# Reshaping a nanobody against a Burkholderiales N-acetyltransferase domain

The target was an N-acetyltransferase domain-containing protein from Burkholderiales, and the sequence used may represent just one domain of it.

Target sequence: MWPFRKKLDLNKIEIHLHFWGGESDPTYTVKLSVDKLEVLECLGFIQGSDFRLSNIVTVPAFRQKGFGTTVIGTLIGAARARQCTTFTLEDVSPRNTGAISIYQRFGAVALPPNASNGHSDYQIRL

The binding site lay mostly on β-strands and partly on neighbouring loops, mixing greasy side chains with polar and acidic ones. The binder was a 114-residue nanobody, numbered here sequentially along its chain rather than by an antibody scheme.

Starting nanobody: QVQLVETGGGLVQPGGSLRLSCTASGFTISSYYMTWYRQAPGKQRELVAVINTKGNLTNYTDSVRGRFTISRDNTKNMVYLQMNSLKPEDTAVYYCNVKGSNSWGQGTQVTVSS

Modelled complex:
């Protein structure tokens, strides 16, 4: 039960990026908070020069508000800072046309689809 | 509700092996990365291993790298941790978890002792 509804300040965005699991090929987590409320989290892996994003989970009420785009932009910056040569968005359904449109605006190109589920990784050359 | 049930723990001698299983219910694991944590007595719960949705990318904390292997079977809704070359410092309760969840199972006790 929520005794009142607080109006959130959507301009108070914090992004926390945490790396773990070894120095050369770490795993990372990202958490995005709006007015101290965590609304988006993702996990990714660095594999050599490939900075990979495994998936993004967004609280439903906060979907389609540009937070996913903001996190992807932040992660591309982090990938460049680590001198990665590619940024890869894993396992994208062809039905997720909204996400694909966003990825393509970042310059992503679909890799060949996985035969088992028809999904493709999308890759950006950095 | 998300439910995670860990099994396969037990008492084993140093150098031995165990295979832990995690059975998930209330959701389909195929959409989520999965993790194993452990908690030794008097210590904080620590991340041990992670596996992505497809199962082709994994990572480990340094103390278990090369000895433990995380895997998943999305068709059975299960996650595994194969633990080889066990050491007394691996003694802990082991938990699996789904990303973003505060739902914890009871865990499974692993005790490595002579």
């Amino acid at each position: 039960m929520w005794p009142f509804r607080k109006k959130l300040d959507l301009n108070k965005i914090e992004i926390h990026l945490h790396f773990w699991g070894g120095e050369s090929d770490p795993t990372y987590t990202v958490k995005l908070s709006v007015d101290k409320l965590e609304v988006l989290e993702c996990l990714g892996f660095i594999q050599g020069s490939d900075f990979r994003l495994s998936n993004i989970v967004t609280v439903p009420a906060f979907r389609q508000k540009g937070f996913g785009t903001t996190v992807i932009g932040t992660l591309i910056g982090a990938a460049r800072a680590r001198q990665c040569t590619t940024f890869t968005l894993e396992d994208v359904s062809p039905r997720n046309t909204g996400a694909i449109s966003i990825y393509q605006r970042f310059g992503a190109v679909a890799l060949p689809p996985n035969a088992s589920n028809g999904h493709s990784d999308y890759q950006i050359r950095l | 509700q998300v439910q995670l049930v860990e099994t396969g723990g037990g008492l084993v001698q140093p150098g031995g092996s165990l295979r832990l299983s995690c059975t998930a219910s209330g959701f389909t694991i195929s959409s989520y990365y999965m993790t194993w944590y452990r908690q030794a007595p008097g210590k904080q719960r620590e991340l041990v291993a992670v596996i992505n949705t497809k199962g082709n990318l994994t990572n480990y904390t340094d103390s278990v790298r090369g000895r433990f292997t995380i895997s998943r079977d999305n068709t059975k809704n299960m996650v595994y941790l194969q633990m080889n070359s066990l050491k007394p410092e691996d003694t802990a309760v082991y938990y699996c978890n789904v990303k973003g969840s505060n739902s914890w199972g009871q865990g499974t006790q692993v005790t490595v002792s002579s």

Nothing was measured: every structure and outcome below was computed. Each mutant was made from the best design so far, the incumbent, and compared with it.

## CDR2 and the surface around the target's F45

The first swap was N52Y, in the binder's CDR2. The asparagine had rested against the target's F45 and hydrogen-bonded to its E90. Predicted binding was greatly reduced, and the mutant could not be placed reliably on the target. Losing the amide's bond to E90 may have unsettled the starting arrangement.

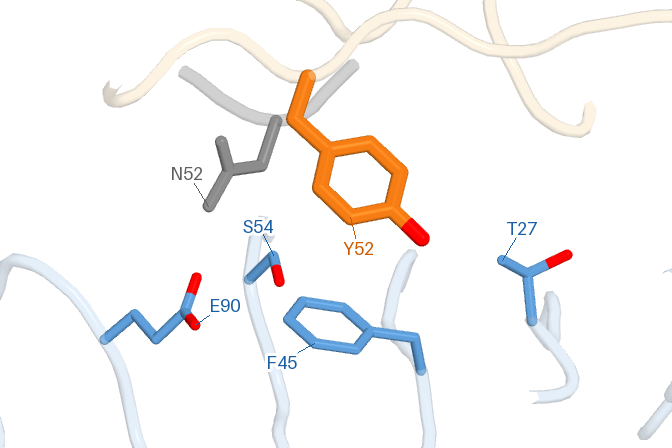
N52Y near the target's F45, S54 and E90, with the old side chain gray, the new one orange and target residues blue. Throughout, dashed lines are the polar contacts of just the one model drawn; the discussion ignores those that don't recur across predictions.

V50Q+N52Y paired that tyrosine with a swap of the binder's V50, which had nestled among the target's W20, L43 and F45. The pair scored far below the incumbent and had no dependable pose. A polar glutamine seems ill suited to such a greasy patch, but N52Y had done as much damage alone.

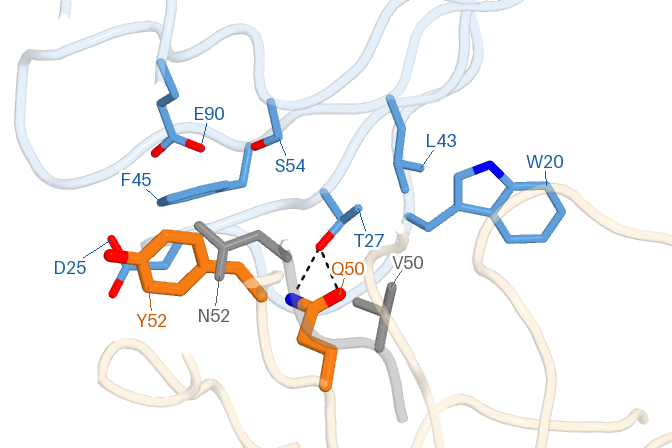
V50Q+N52Y with the target's W20, L43, F45 and E90.

N59E replaced a binder asparagine that touched the target's G21 and T27, hydrogen-bonding to T27 and to the backbone of G21 and D25. This mutant was predicted to bind far worse, and its position was uncertain. An amide can both donate and accept hydrogen bonds, whereas charged glutamate only accepts them, so the network probably could not survive.

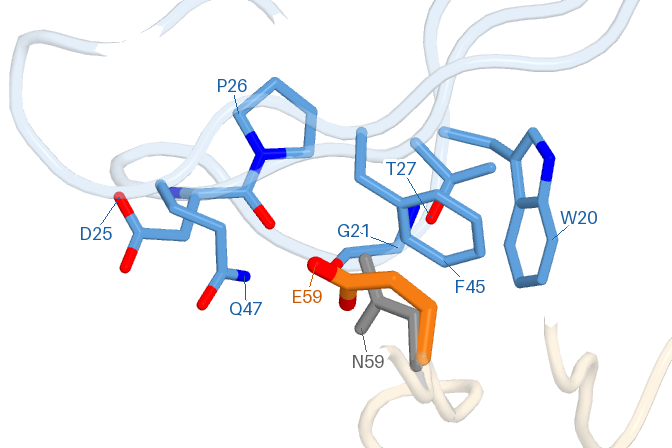
N59E, laid onto the earlier design's pose, beside the target's G21, D25 and T27.

N52T put a small polar side chain in place of the asparagine that met the target's F45 and E90. It came out far behind in the prediction, without a trustworthy pose. Bulk alone was therefore an unlikely explanation for the tyrosine result, and threonine may have been too short to reach E90.

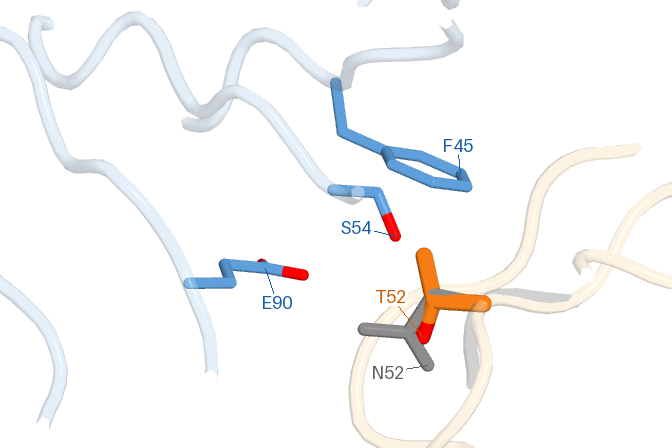
N52T, overlaid on the earlier design's pose, near the target's F45, S54 and E90.

L57Y+N59K changed the binder's L57, which lay against the target's F45 and Q47, along with the hydrogen-bonding N59. Predicted affinity was much lower, and no clear binding arrangement emerged. Lysine cannot reproduce an amide's bonding pattern, though either swap could have been responsible.

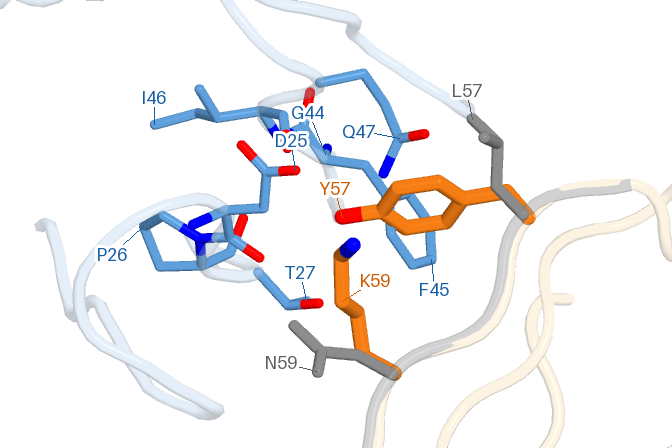
L57Y+N59K, laid onto the earlier design's pose, with the target's D25, T27, F45 and Q47.

In T53L+L57F, the binder's T53 had only grazed the target's S54 and D91, while L57 had covered F45 and Q47. The mutant scored well below the incumbent and could not be positioned with confidence. Both side chains grew, and leucine brought a greasy group to polar neighbours, but the two effects could not be separated.

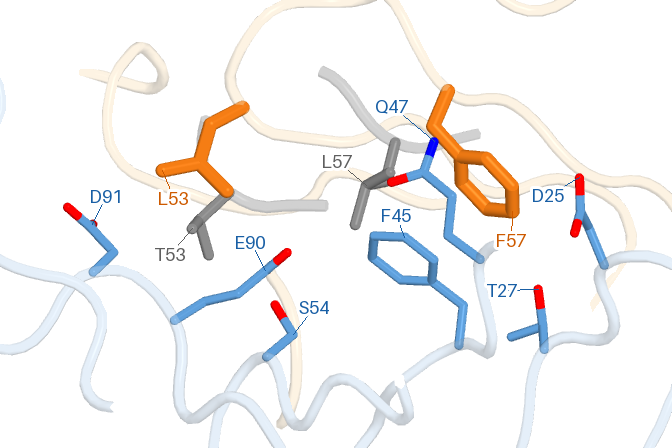
T53L+L57F among the target's F45, Q47, S54 and D91.

## CDR1, CDR2 and the middle of the site

Y33F removed the hydroxyl from a CDR1 tyrosine that hydrogen-bonded to the target's E41 and leaned on its L43. Predicted binding fell sharply, leaving the pose in doubt. The ring, kept without its polar tip, apparently could not make up for the missing bond.

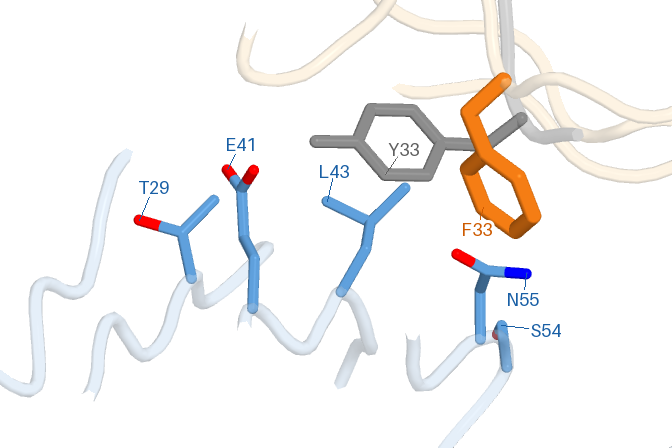
Y33F beside the target's E41 and L43.

Y33M exchanged the same tyrosine, with its links to the target's E41 and L43, for a flexible chain. Predicted binding was essentially unchanged, and the incumbent stayed. Methionine touched the target's L43 and F45, while the binder's T53, R65 and K99 gained contact with the target's D91, G21 and L43, respectively. The bond to E41 was thus dispensable, perhaps because methionine could find compensating contacts that a rigid phenylalanine could not.

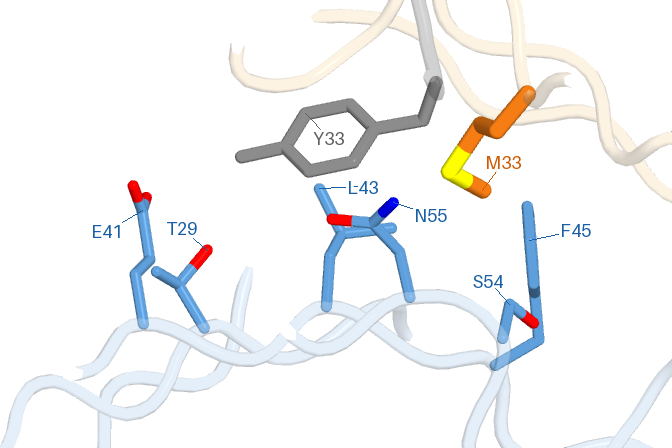
Y33M with the target's E41, L43 and F45.

N52F+L57W placed aromatic rings at two CDR2 positions that had shared the target's F45, with N52 also bonding to E90 and L57 reaching Q47. The mutant was predicted to bind much worse and found no convincing pose. The lost bond, the bulky tryptophan or both may have been to blame.

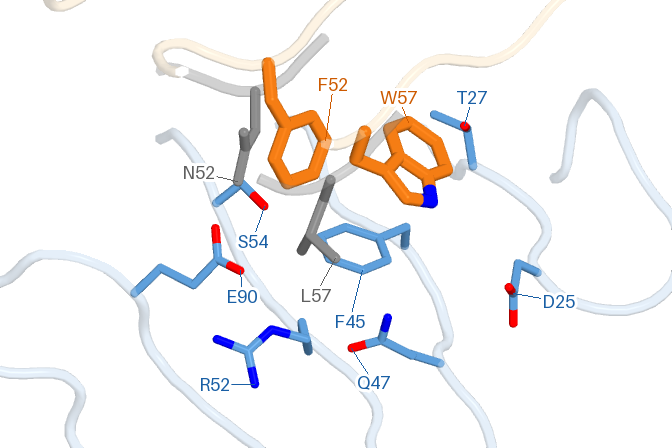
N52F+L57W around the target's F45, Q47 and E90.

Y32H+T53W altered two marginal contacts: the binder's Y32 had brushed the target's N55, and T53 its S54 and D91. In the prediction the pair finished far behind, with no reliable placement. Such light contacts did little to explain the loss, although tryptophan may have needed more room than was available.

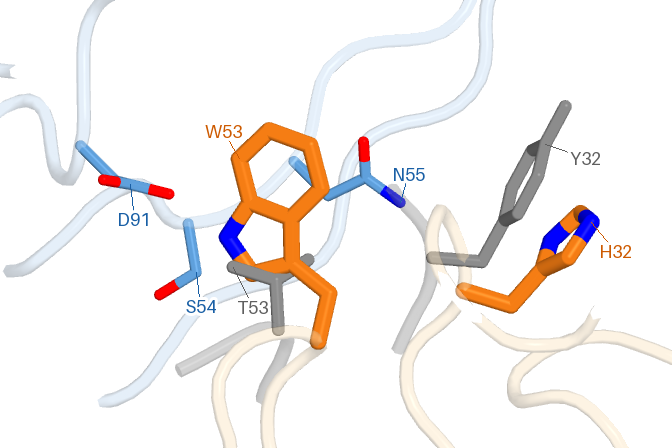
Y32H+T53W near the target's S54, N55 and D91.

L57K put a positive charge where the binder's leucine had met the target's F45 and Q47. Predicted affinity dropped steeply, and the pose was unresolved. In this arrangement, lysine may have covered F45 poorly or been repelled by the target's nearby R52.

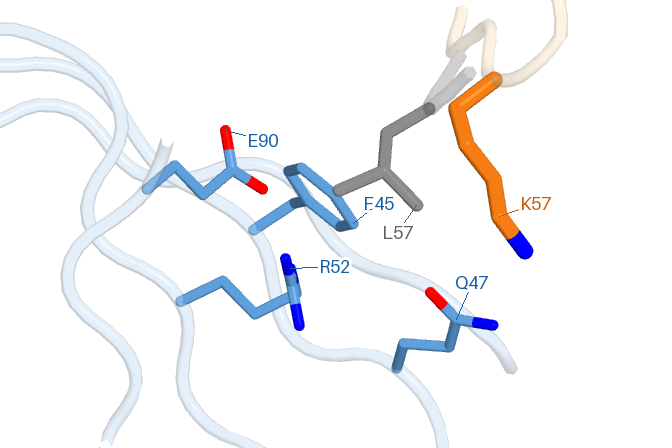
L57K with the target's F45, Q47, R52 and E90.

## CDR3, CDR2 and the target's acidic residues

G100L added a side chain to a CDR3 glycine that had been in faint contact with the target's E41. Predicted binding was improved, and the mutant became the incumbent. The leucine only skimmed the target's V57, too little to explain the gain. Replacing a flexible glycine may instead have steadied the loop.

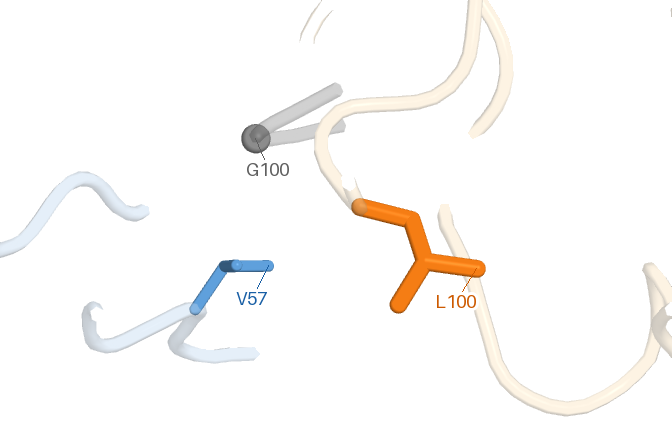
G100L near the target's V57, with the old binder laid onto the new pose.

T53I+K54G removed two polar CDR2 side chains. In the new incumbent, T53 hydrogen-bonded to the target's D91, while K54 touched D91, formed a salt bridge with D121 and sat near the like-charged R52. The mutant scored below the incumbent. Isoleucine still met D91 but could not hydrogen-bond, and glycine made no lasting contact. The lost polar pairings probably outweighed any relief from repulsion, though neither swap was tested alone.

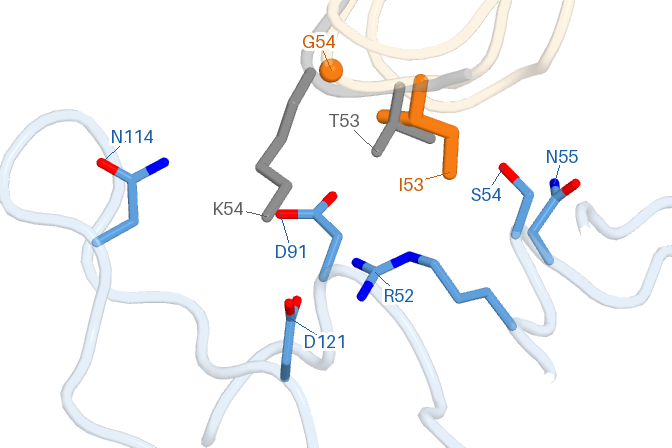
T53I+K54G with the target's R52, D91 and D121.

S30T+N52W combined a conservative swap at the binder's S30, which just reached the target's D91, with a large ring in place of N52 beside F45. Predicted binding was heavily reduced, and no credible pose remained. Earlier results at position 52 made tryptophan the likelier cause, without proving it.

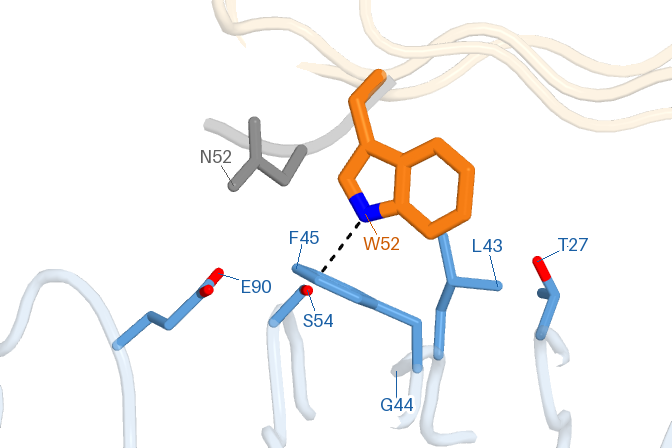
N52W from this pair, near the target's L43, F45, S54 and E90.

K99P replaced a CDR3 lysine that lay along the target's E41 and formed a salt bridge with it. The mutant came out ahead in the prediction and took over as incumbent, carrying G100L with it. Proline sat against the target's E41 and V57, and the binder's L100 now engaged the target's E38, V39 and L40. Elsewhere, the binder's T53 lost its bond to D91, and K54 lost both its bridge to D121 and its closeness to R52. Proline restricts the backbone, so it plausibly held CDR3 against the strand in a fit worth more than the lost salt bridges.

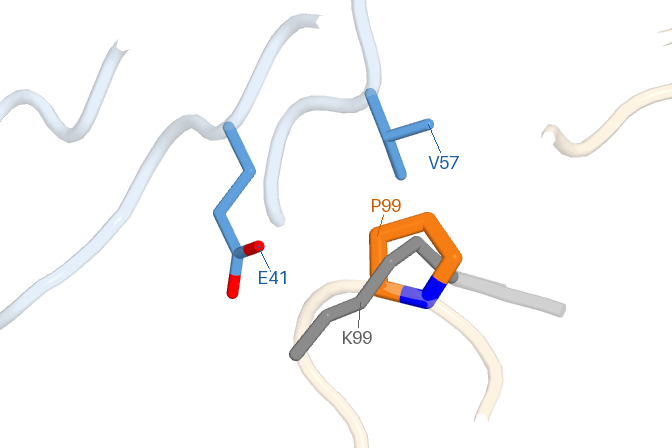
K99P against the target's E41 and V57.

## CDR1 and the target's N55 and V57

M34Y changed a CDR1 residue that had no persistent contact with the target. Predicted affinity stayed about level, and the swap was not kept. Tyrosine made no steady contact either. The binder's N52 gained a hydrogen bond to the target's S54, and bonding to the target's N55 passed from the backbone of S31 and Y33 to T53. These gains and losses seemed to cancel.

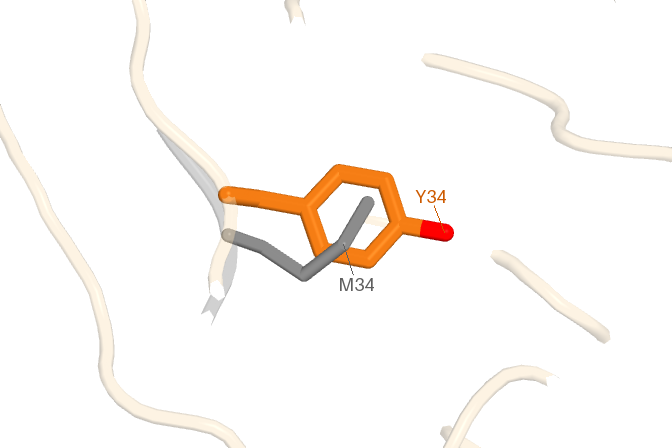
M34Y, with no target residue close enough to be drawn.

Y32F took the hydroxyl off the binder's Y32, which by then rested on the target's V57. It scored about even with the incumbent, which was retained. Phenylalanine kept the V57 contact, suggesting that the ring did the work and the hydroxyl added little.

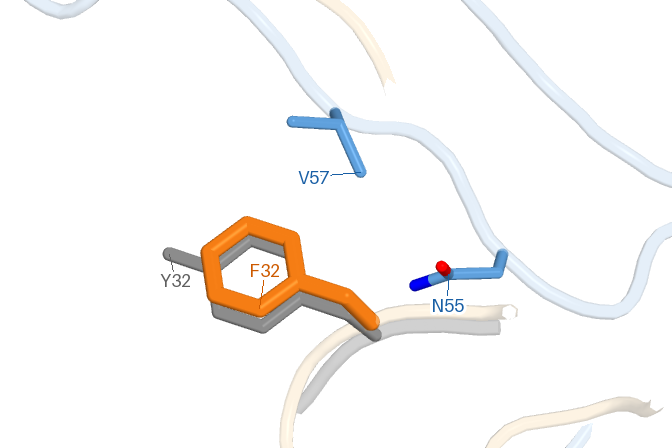
Y32F beside the target's N55 and V57.

## CDR2 over the target's L43 to F45 stretch

N52F+L57R changed two binder residues that both touched the target's F45, with N52 no longer bonding to E90 in this incumbent. The pair was predicted to bind better, and both swaps were carried forward. F52 spread across the target's L43, G44, F45 and S54, and R57 stayed on F45. The binder's K54 gained a salt bridge to the target's D91, while S31 lost its backbone bond to N55.

With no E90 bond left to sacrifice, a ring could probably earn its place by covering more surface. Neither swap could be credited alone, however: N52F had fared badly in the starting design when paired with L57W, and both its partner and CDR3 now differed.

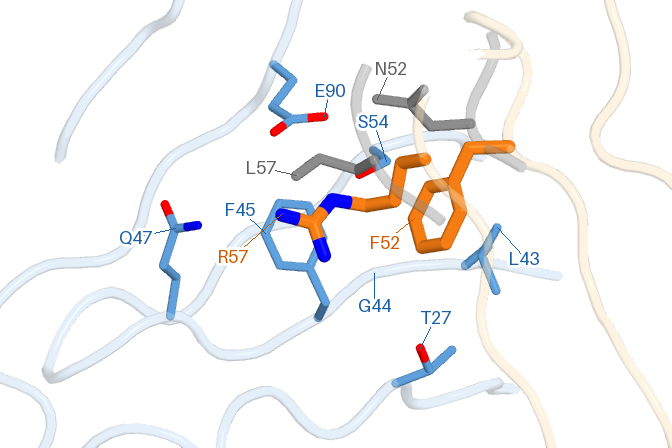
N52F+L57R over the target's L43, G44, F45 and S54.

R57I exchanged the binder's new arginine, lying against the target's F45, for a shorter, branched side chain. Predicted affinity was lower, so arginine stayed. Isoleucine scarcely reached F45, and the salt bridge from the binder's K54 to the target's D91 disappeared. Arginine's length and flat tip may suit the ring, which lysine's poor showing in the starting design would also fit.

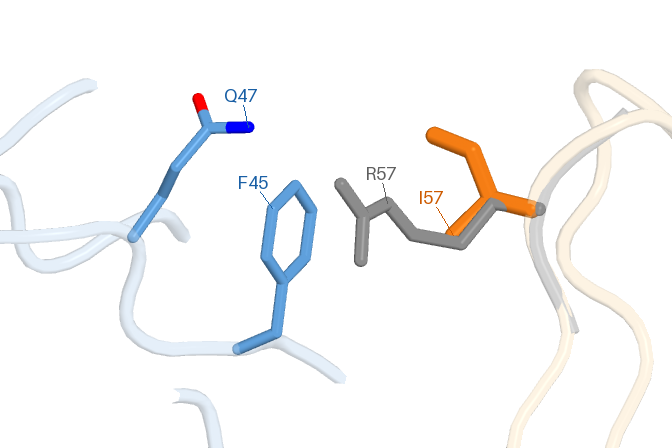
R57I near the target's F45 and Q47.

## The whole interface

The best design overall carried N52F+L57R+K99P+G100L. It was predicted to bind far better than the starting nanobody, and its interface was modelled with confidence.

Final nanobody: QVQLVETGGGLVQPGGSLRLSCTASGFTISSYYMTWYRQAPGKQRELVAVIFTKGNRTNYTDSVRGRFTISRDNTKNMVYLQMNSLKPEDTAVYYCNVPLSNSWGQGTQVTVSS

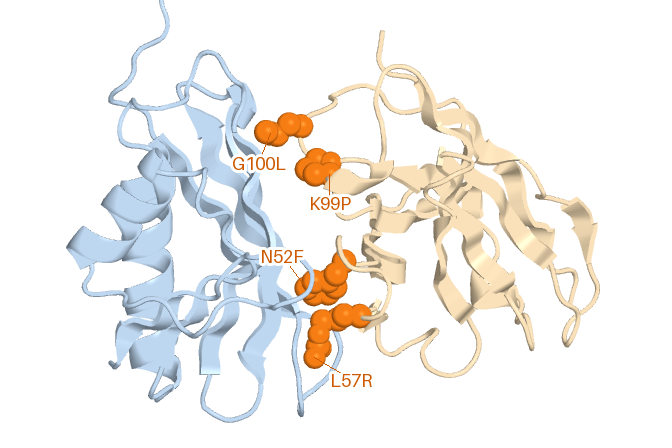
The final complex, with the target pale blue, the binder pale orange and the side chains that differ from the start as orange spheres.

The predictions favored a restrained, nonpolar CDR3. The binder's P99 met the target's E41 and V57, while L100 lay along E38 to E41 and V57 to V59 and made a backbone hydrogen bond to E41. Nearby, an aromatic ring at binder position 32 covered V57, and Y33 bonded to E41 and N55 while touching C42 and L43. In the starting design, methionine was tolerated at 33 but phenylalanine was not.

Over the target's W20, L43 and F45, the favored binder offered nonpolar L47 and V50 and, with the remodelled CDR3, F52 together with R57. Around this core it kept polar partners: T53 for the target's N55, K54 for D91, the N59 amide for G21, D25 and T27, and R65 for the G21 backbone.

The predictions argued against a charge at binder position 59, stripping the polar groups from 53 and 54 together, and lysine or isoleucine at 57. They also disfavored replacing N52 while it still bonded to the target's E90, a reminder that a side chain's value can depend on how the rest of the binder sits.